Biochemist: The site on this head-to-tail stopper mixes hydrophobic side chains with charged ones and exposed backbone, so a nanobody has to cover the greasy parts without stranding polar groups away from water.

The target sequence is: MILDDRPHKLQYLITAPGYEDKNGDYHQGESRWEGDIPCRNVPAGKAEQKQFEDGAVRTYSATIRLDAECREFTVGDRVKLFLSGDIVRECEVKGFHRYQLYAKLWV

The starting nanobody is: QLQLVESGGGLVQAGGSLRLSCTASGSTYAMGWFRQGPGKEREFVAVIIWRFGNTYYVDSVKGRFTISRDNAKNTLYLQMNSLKSEDTAVYYCAAAVRPGSKYFDYWGKGTRVTVSS

How do they meet?

Structural biologist: Every structure and effect I describe is a computed prediction, with nothing measured. Numbering runs sequentially along each chain, without an antibody scheme. In and around the binder's CDR2, I49, F52, N54 and Y56 cover target I14, A16 and their neighbors. CDR3 lies along target P17 to E20 and Y26.

Biochemist: Would the N54->I candidate be preferred over the starting sequence?

Structural biologist: Yes, it is predicted to bind better, and it becomes the parent sequence. Binder N54 hydrogen-bonds to target E34. Isoleucine gives up that bond but stays against E34 and also reaches target I14. The added hydrophobic contact probably outweighs the polar one it replaces.

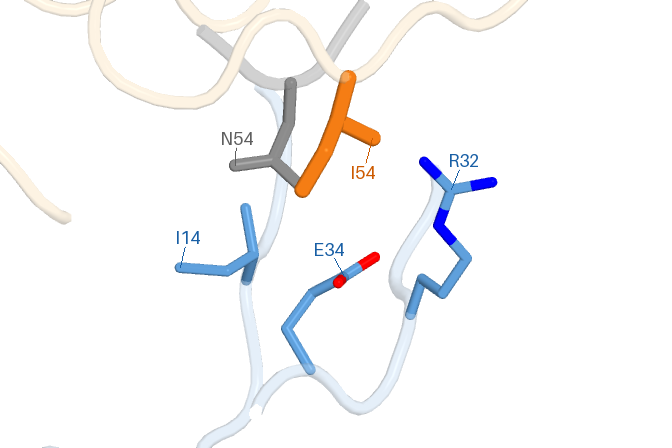
N54->I beside target I14, R32 and E34, with the old side chain gray, the new one orange and target residues blue. Dashes in these pictures mark polar contacts in a single prediction; a bond that most other predictions lack is treated as absent in the text.

Biochemist: Any binding penalty from Y29->S/R51->K?

Structural biologist: None predicted, and no bonus either, so the parent sequence stays. In CDR1, serine loses the hydrogen bond from binder Y29 to the backbone of target T15. In CDR2, lysine only grazes target E72, much as arginine does. Neither original side chain looks essential.

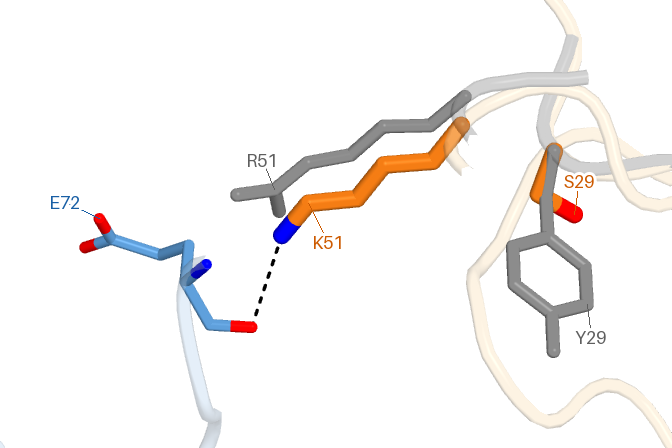
Y29->S/R51->K with target E72, the old binder laid onto the new pose.

Biochemist: Tell me whether I49->W leaves binding better or worse.

Structural biologist: Far worse, by the prediction. Binder I49 nestles against target I14 and A16, whereas with tryptophan the nanobody cannot be placed reliably. I infer that the space is too tight for a double ring.

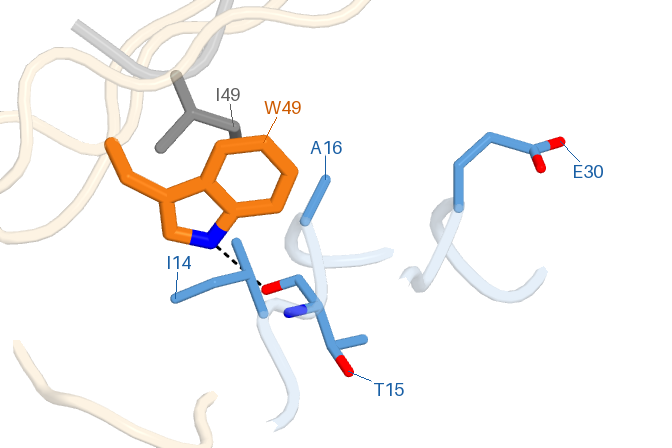
I49->W with target I14, T15, A16 and E30.

Biochemist: Would Y56->F count as an affinity-maturing substitution?

Structural biologist: Yes, predicted affinity improves, and it is carried forward. Binder Y56 rests on target A16, E30 and R32 and hydrogen-bonds to the R32 backbone. Phenylalanine loses the bond, keeps those neighbors and adds target S31. Without a hydroxyl to accommodate, the ring may settle more comfortably against the strand.

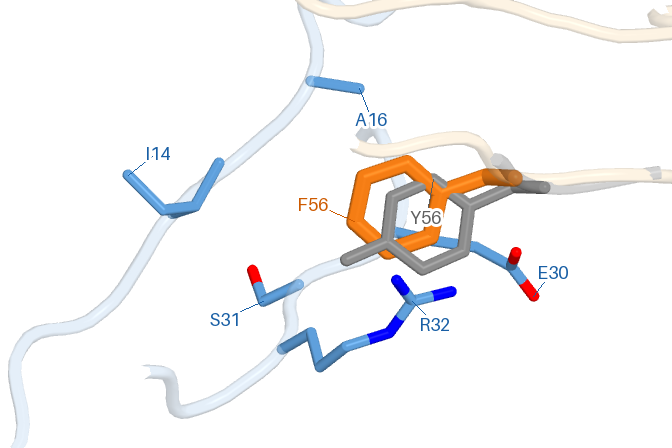
Y56->F with target I14, A16, E30, S31 and R32.

Biochemist: Tighter or looser after K102->R/Y103->Q?

Structural biologist: Neither, really, in the model, so the pair is left behind. Binder residue 102 bonds to target G18 and Y26 through its own backbone, which arginine does equally well. Binder Y103 lies against target Y19, E20 and Y26, while glutamine only skims the region. Those aromatic contacts may be worth less than they appear.

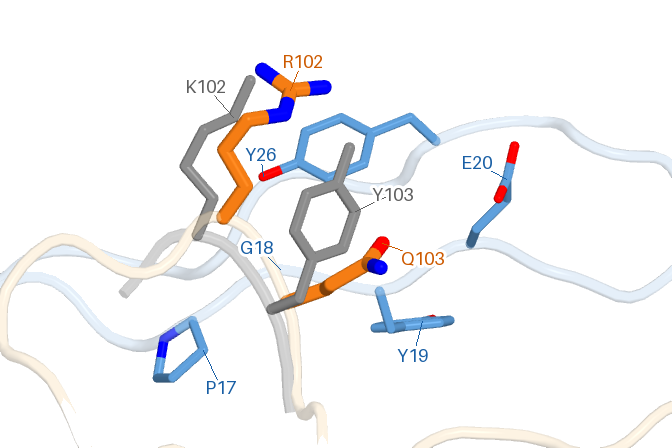
K102->R/Y103->Q with target P17 to E20 and Y26.

Biochemist: Does I54->N/Y103->N reduce binding?

Structural biologist: Yes, predicted binding falls. Binder N54 still touches target I14 and E34, but is now polar, and N103 trades the tyrosine's packing for a hydrogen bond to the target E20 backbone. Undoing the earlier gain at 54 could explain the loss, though the two effects aren't separated.

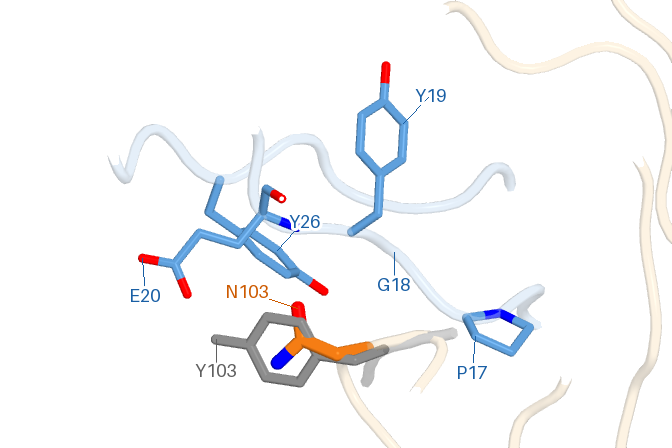
Y103->N with target P17 to E20 and Y26.

Biochemist: Would F52->L be preferred over the parent sequence?

Structural biologist: Yes, it is expected to bind better, and it is kept. In the parent sequence, F52 contacts target I14; leucine contacts both I14 and target R71. Binder F56 also gains target I14, while Y29 loses its hydrogen bond and I49 leaves target A16. A smaller hydrophobe may let CDR2 reseat around I14.

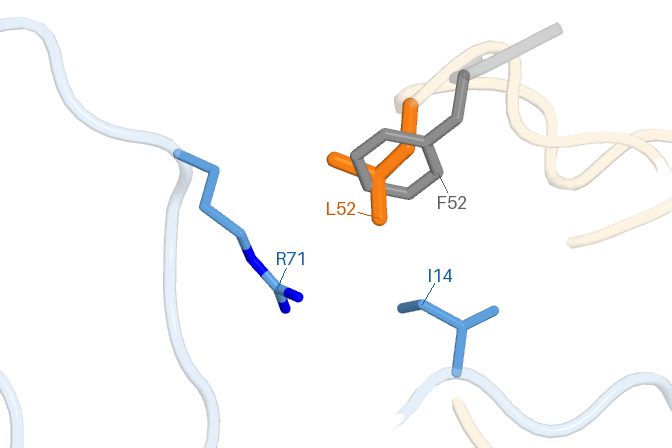
F52->L with target I14 and R71.

Biochemist: Any penalty from I54->L/S101->Y?

Structural biologist: Yes, a large predicted penalty. Leucine keeps target I14 and E34 and adds R32, while binder residue 101, in CDR3, only brushes target P17 as either serine or tyrosine. The contacts don't explain the loss, and either substitution could be responsible.

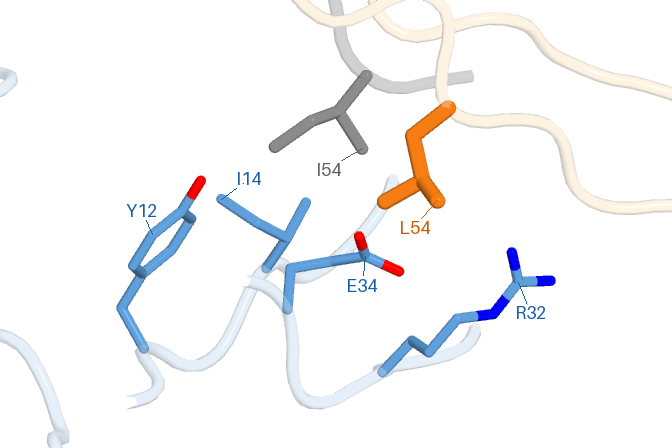
I54->L with target Y12, I14, R32 and E34.

Biochemist: Does F104->W leave binding better or worse?

Structural biologist: Worse, as modelled. Binder F104 sits against target P17 and pairs its backbone with that of target G18. Tryptophan keeps P17 and reaches target Y19, but its hydrogen bond to G18 is no longer between backbones. The larger ring may disturb CDR3's alignment along the target.

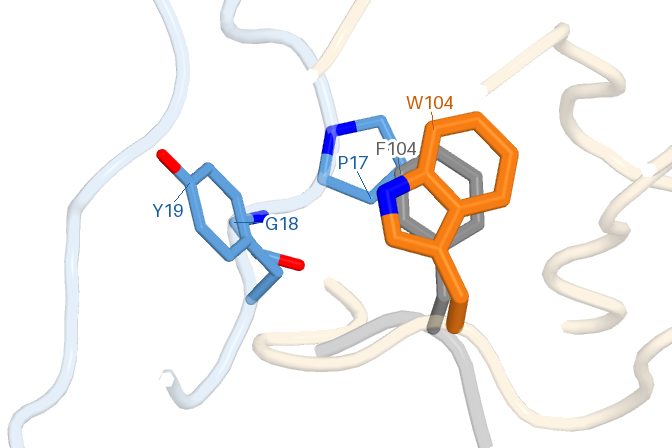
F104->W with target P17, G18 and Y19.

Biochemist: Would F56->L mature affinity?

Structural biologist: No, it sharply erodes predicted affinity. Binder F56 spans target I14, A16, E30, S31 and R32, and with leucine no dependable complex emerges. Hydrophobicity alone seems insufficient; covering this patch probably takes a broad, flat ring.

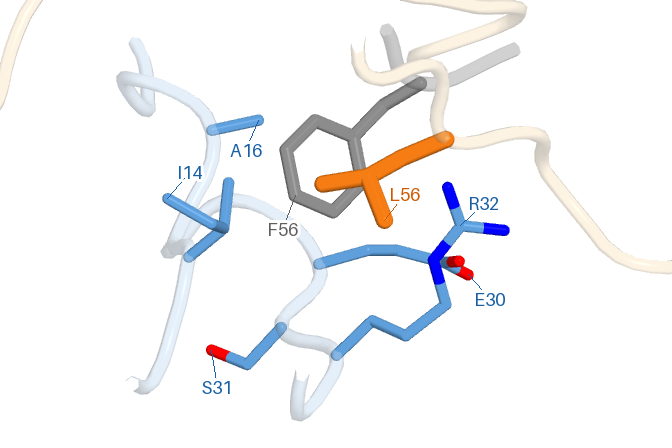
F56->L with target I14, A16 and E30 to R32.

Biochemist: Tighter or looser after R51->Y?

Structural biologist: Neither, the prediction says, so arginine stays. Binder R51 hardly reaches target E72, whereas tyrosine hydrogen-bonds to target R71 and the E72 backbone. Such bonds at an interface's edge may merely replace bonds to water.

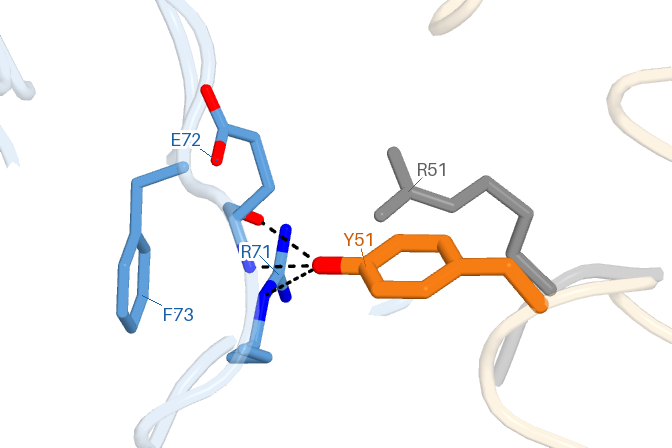
R51->Y with target R71, E72 and F73.

Biochemist: Does I54->N/F56->Y reduce binding?

Structural biologist: Yes, computed binding drops greatly. Binder N54 makes only glancing contact with target I14 and E34. Binder Y56 hydrogen-bonds to E34 but loses target S31, and the backbone of binder T55 loses its bond to target R32. Both substitutions restore polar groups where less polar ones have helped, so both may contribute.

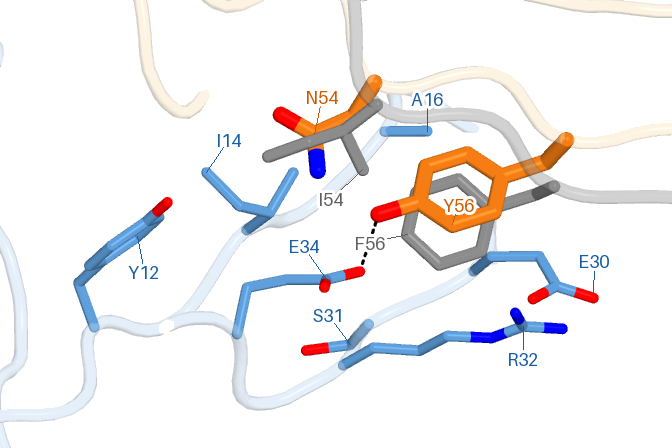
I54->N/F56->Y with target Y12, I14, A16, E30 to R32 and E34.

Biochemist: Would the L52->W candidate be preferred?

Structural biologist: No, the parent sequence is predicted to bind better. Tryptophan keeps target I14 but loses R71, and binder F56 slips off I14. Some contacts return elsewhere, including binder I49 with target A16. The bulk seems to undo the seating that leucine allows.

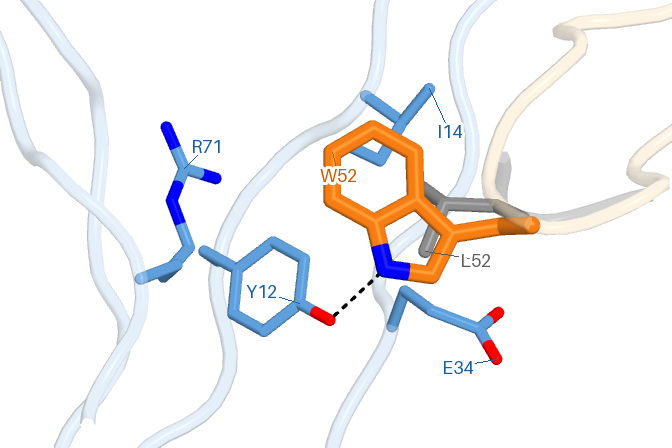
L52->W with target Y12, I14, E34 and R71, the old binder laid onto the new pose.

Biochemist: Any penalty from F56->H/Y103->I?

Structural biologist: Yes, a severe one is predicted. In the parent sequence, F56 covers the patch around target A16 and Y103 touches target Y26. The candidate's placement is too uncertain to read new contacts from. I suspect the smaller, polar histidine, given how sensitive 56 is, but isoleucine can't be cleared.

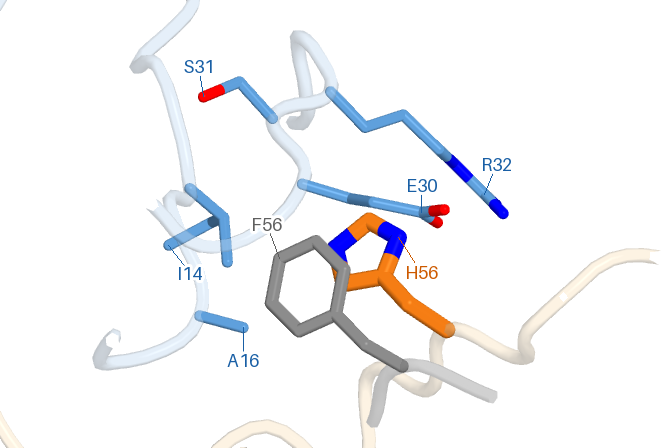
F56->H with target I14, A16 and E30 to R32.

Biochemist: Tell me whether V97->A/Y103->Q makes binding better or worse.

Structural biologist: Better, by the prediction, and both CDR3 substitutions join the parent sequence. Binder residue 97 has no consistent target contact either way, and 103 moves from target Y26 to G18. Alanine might let the loop settle differently, but neither substitution appears alone, so the credit belongs to the pair.

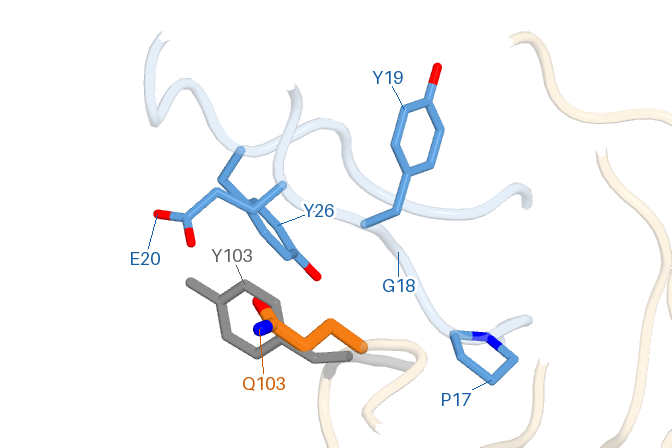
Y103->Q with target P17 to E20 and Y26.

Biochemist: Would F56->Y by itself be affinity-maturing in this background?

Structural biologist: No, expected affinity falls steeply. Tyrosine again gains a hydrogen bond to target E34 and loses S31, while binder T55 loses its backbone bond to target R32. This isolates the hydroxyl, which apparently finds a partner at the expense of the surrounding fit.

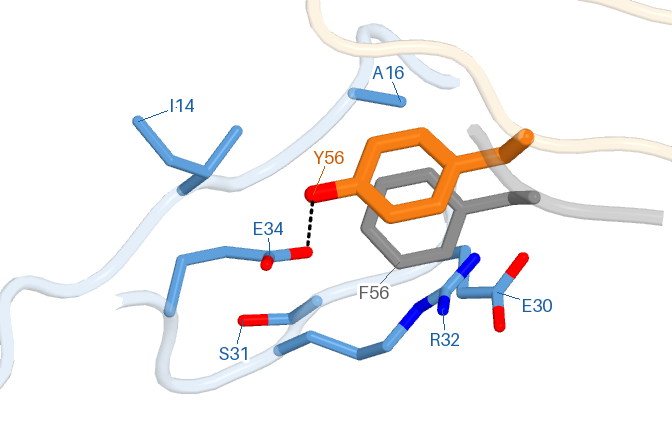
F56->Y with target I14, A16, E30 to R32 and E34.

Biochemist: Tighter or looser after K102->S?

Structural biologist: Neither, as computed, and lysine remains. Serine makes the same hydrogen bonds to target G18 and Y26. They come from the binder's main chain, which would explain why lysine, arginine and serine all seem acceptable.

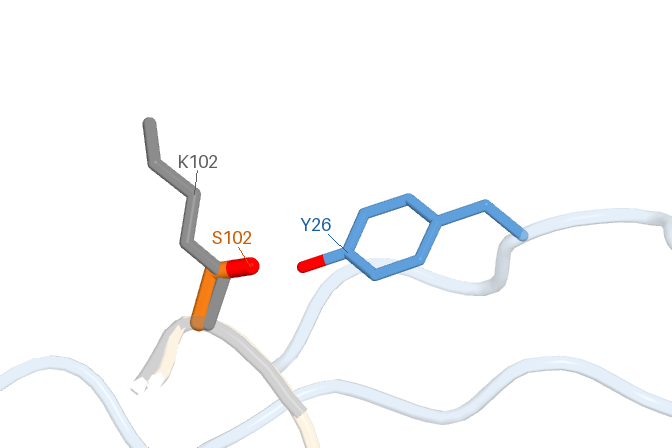
K102->S with target Y26.

Biochemist: Does L52->F reduce binding?

Structural biologist: Yes, modelled binding weakens. Phenylalanine touches target I14 and R71 just as leucine does, but binder F56 loses I14 and Q103 loses target G18, although binder Y29 and I49 gain contacts. As with tryptophan, a ring at 52 seems to cost F56 part of its footing.

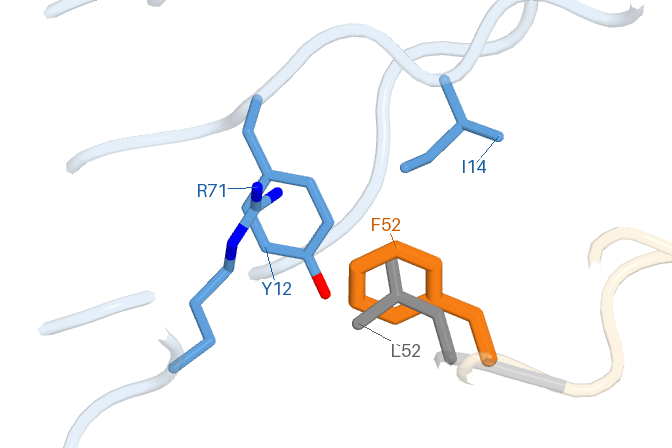
L52->F with target Y12, I14 and R71.

Biochemist: Would P99->K/G100->R be preferred over the parent sequence?

Structural biologist: Yes, it is predicted to bind better, and both are kept. Neither original CDR3 residue engages the target consistently. Binder K99 forms a salt bridge with target D77 and a hydrogen bond to T74, despite the like charge of target R71 nearby. Binder R100 finds no lasting partner. The lysine's contacts offer a plausible reason, but replacing proline and glycine could also reshape the loop, so I can't divide the credit.

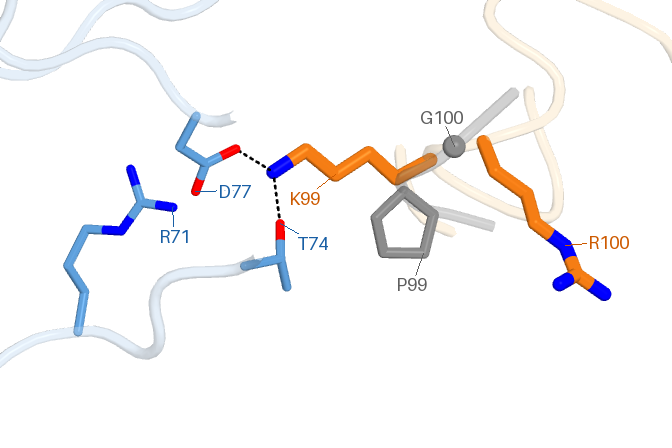
P99->K/G100->R with target R71, T74 and D77.

Biochemist: Which candidate is best overall?

Structural biologist: That one, carrying F52->L/N54->I/Y56->F/V97->A/P99->K/G100->R/Y103->Q. It is predicted to bind far better than the starting nanobody, with a confidently modelled interface.

Its sequence is: QLQLVESGGGLVQAGGSLRLSCTASGSTYAMGWFRQGPGKEREFVAVIIWRLGITFYVDSVKGRFTISRDNAKNTLYLQMNSLKSEDTAVYYCAAAARKRSKQFDYWGKGTRVTVSS

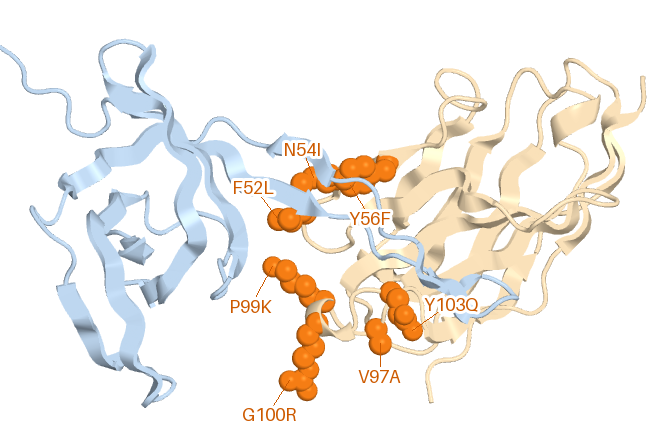
The whole final complex, with the target pale blue, the binder pale orange and side chains that differ from the start as orange spheres.

Biochemist: So what does this target want from a binder?

Structural biologist: The predictions favor closely fitted hydrophobic side chains around target I14 and A16: isoleucine at binder 49 and 54, leucine at 52, and phenylalanine at 56. In CDR3 they favor F104 against target P17, with the backbones of binder 102 and 104 bonded to target G18; the side chain at 102 seems to matter little. They also favor two binder pairs, A97 with Q103 and K99 with R100, the lysine reaching target T74 and D77.

They disfavor tryptophan at binder 49 or 104, aromatic bulk at 52, asparagine at 54, and either adding a hydroxyl or removing the ring at 56. An extra hydrogen bond is no guarantee of better predicted binding here, especially if it disturbs the hydrophobic fit or the backbone bonds around it.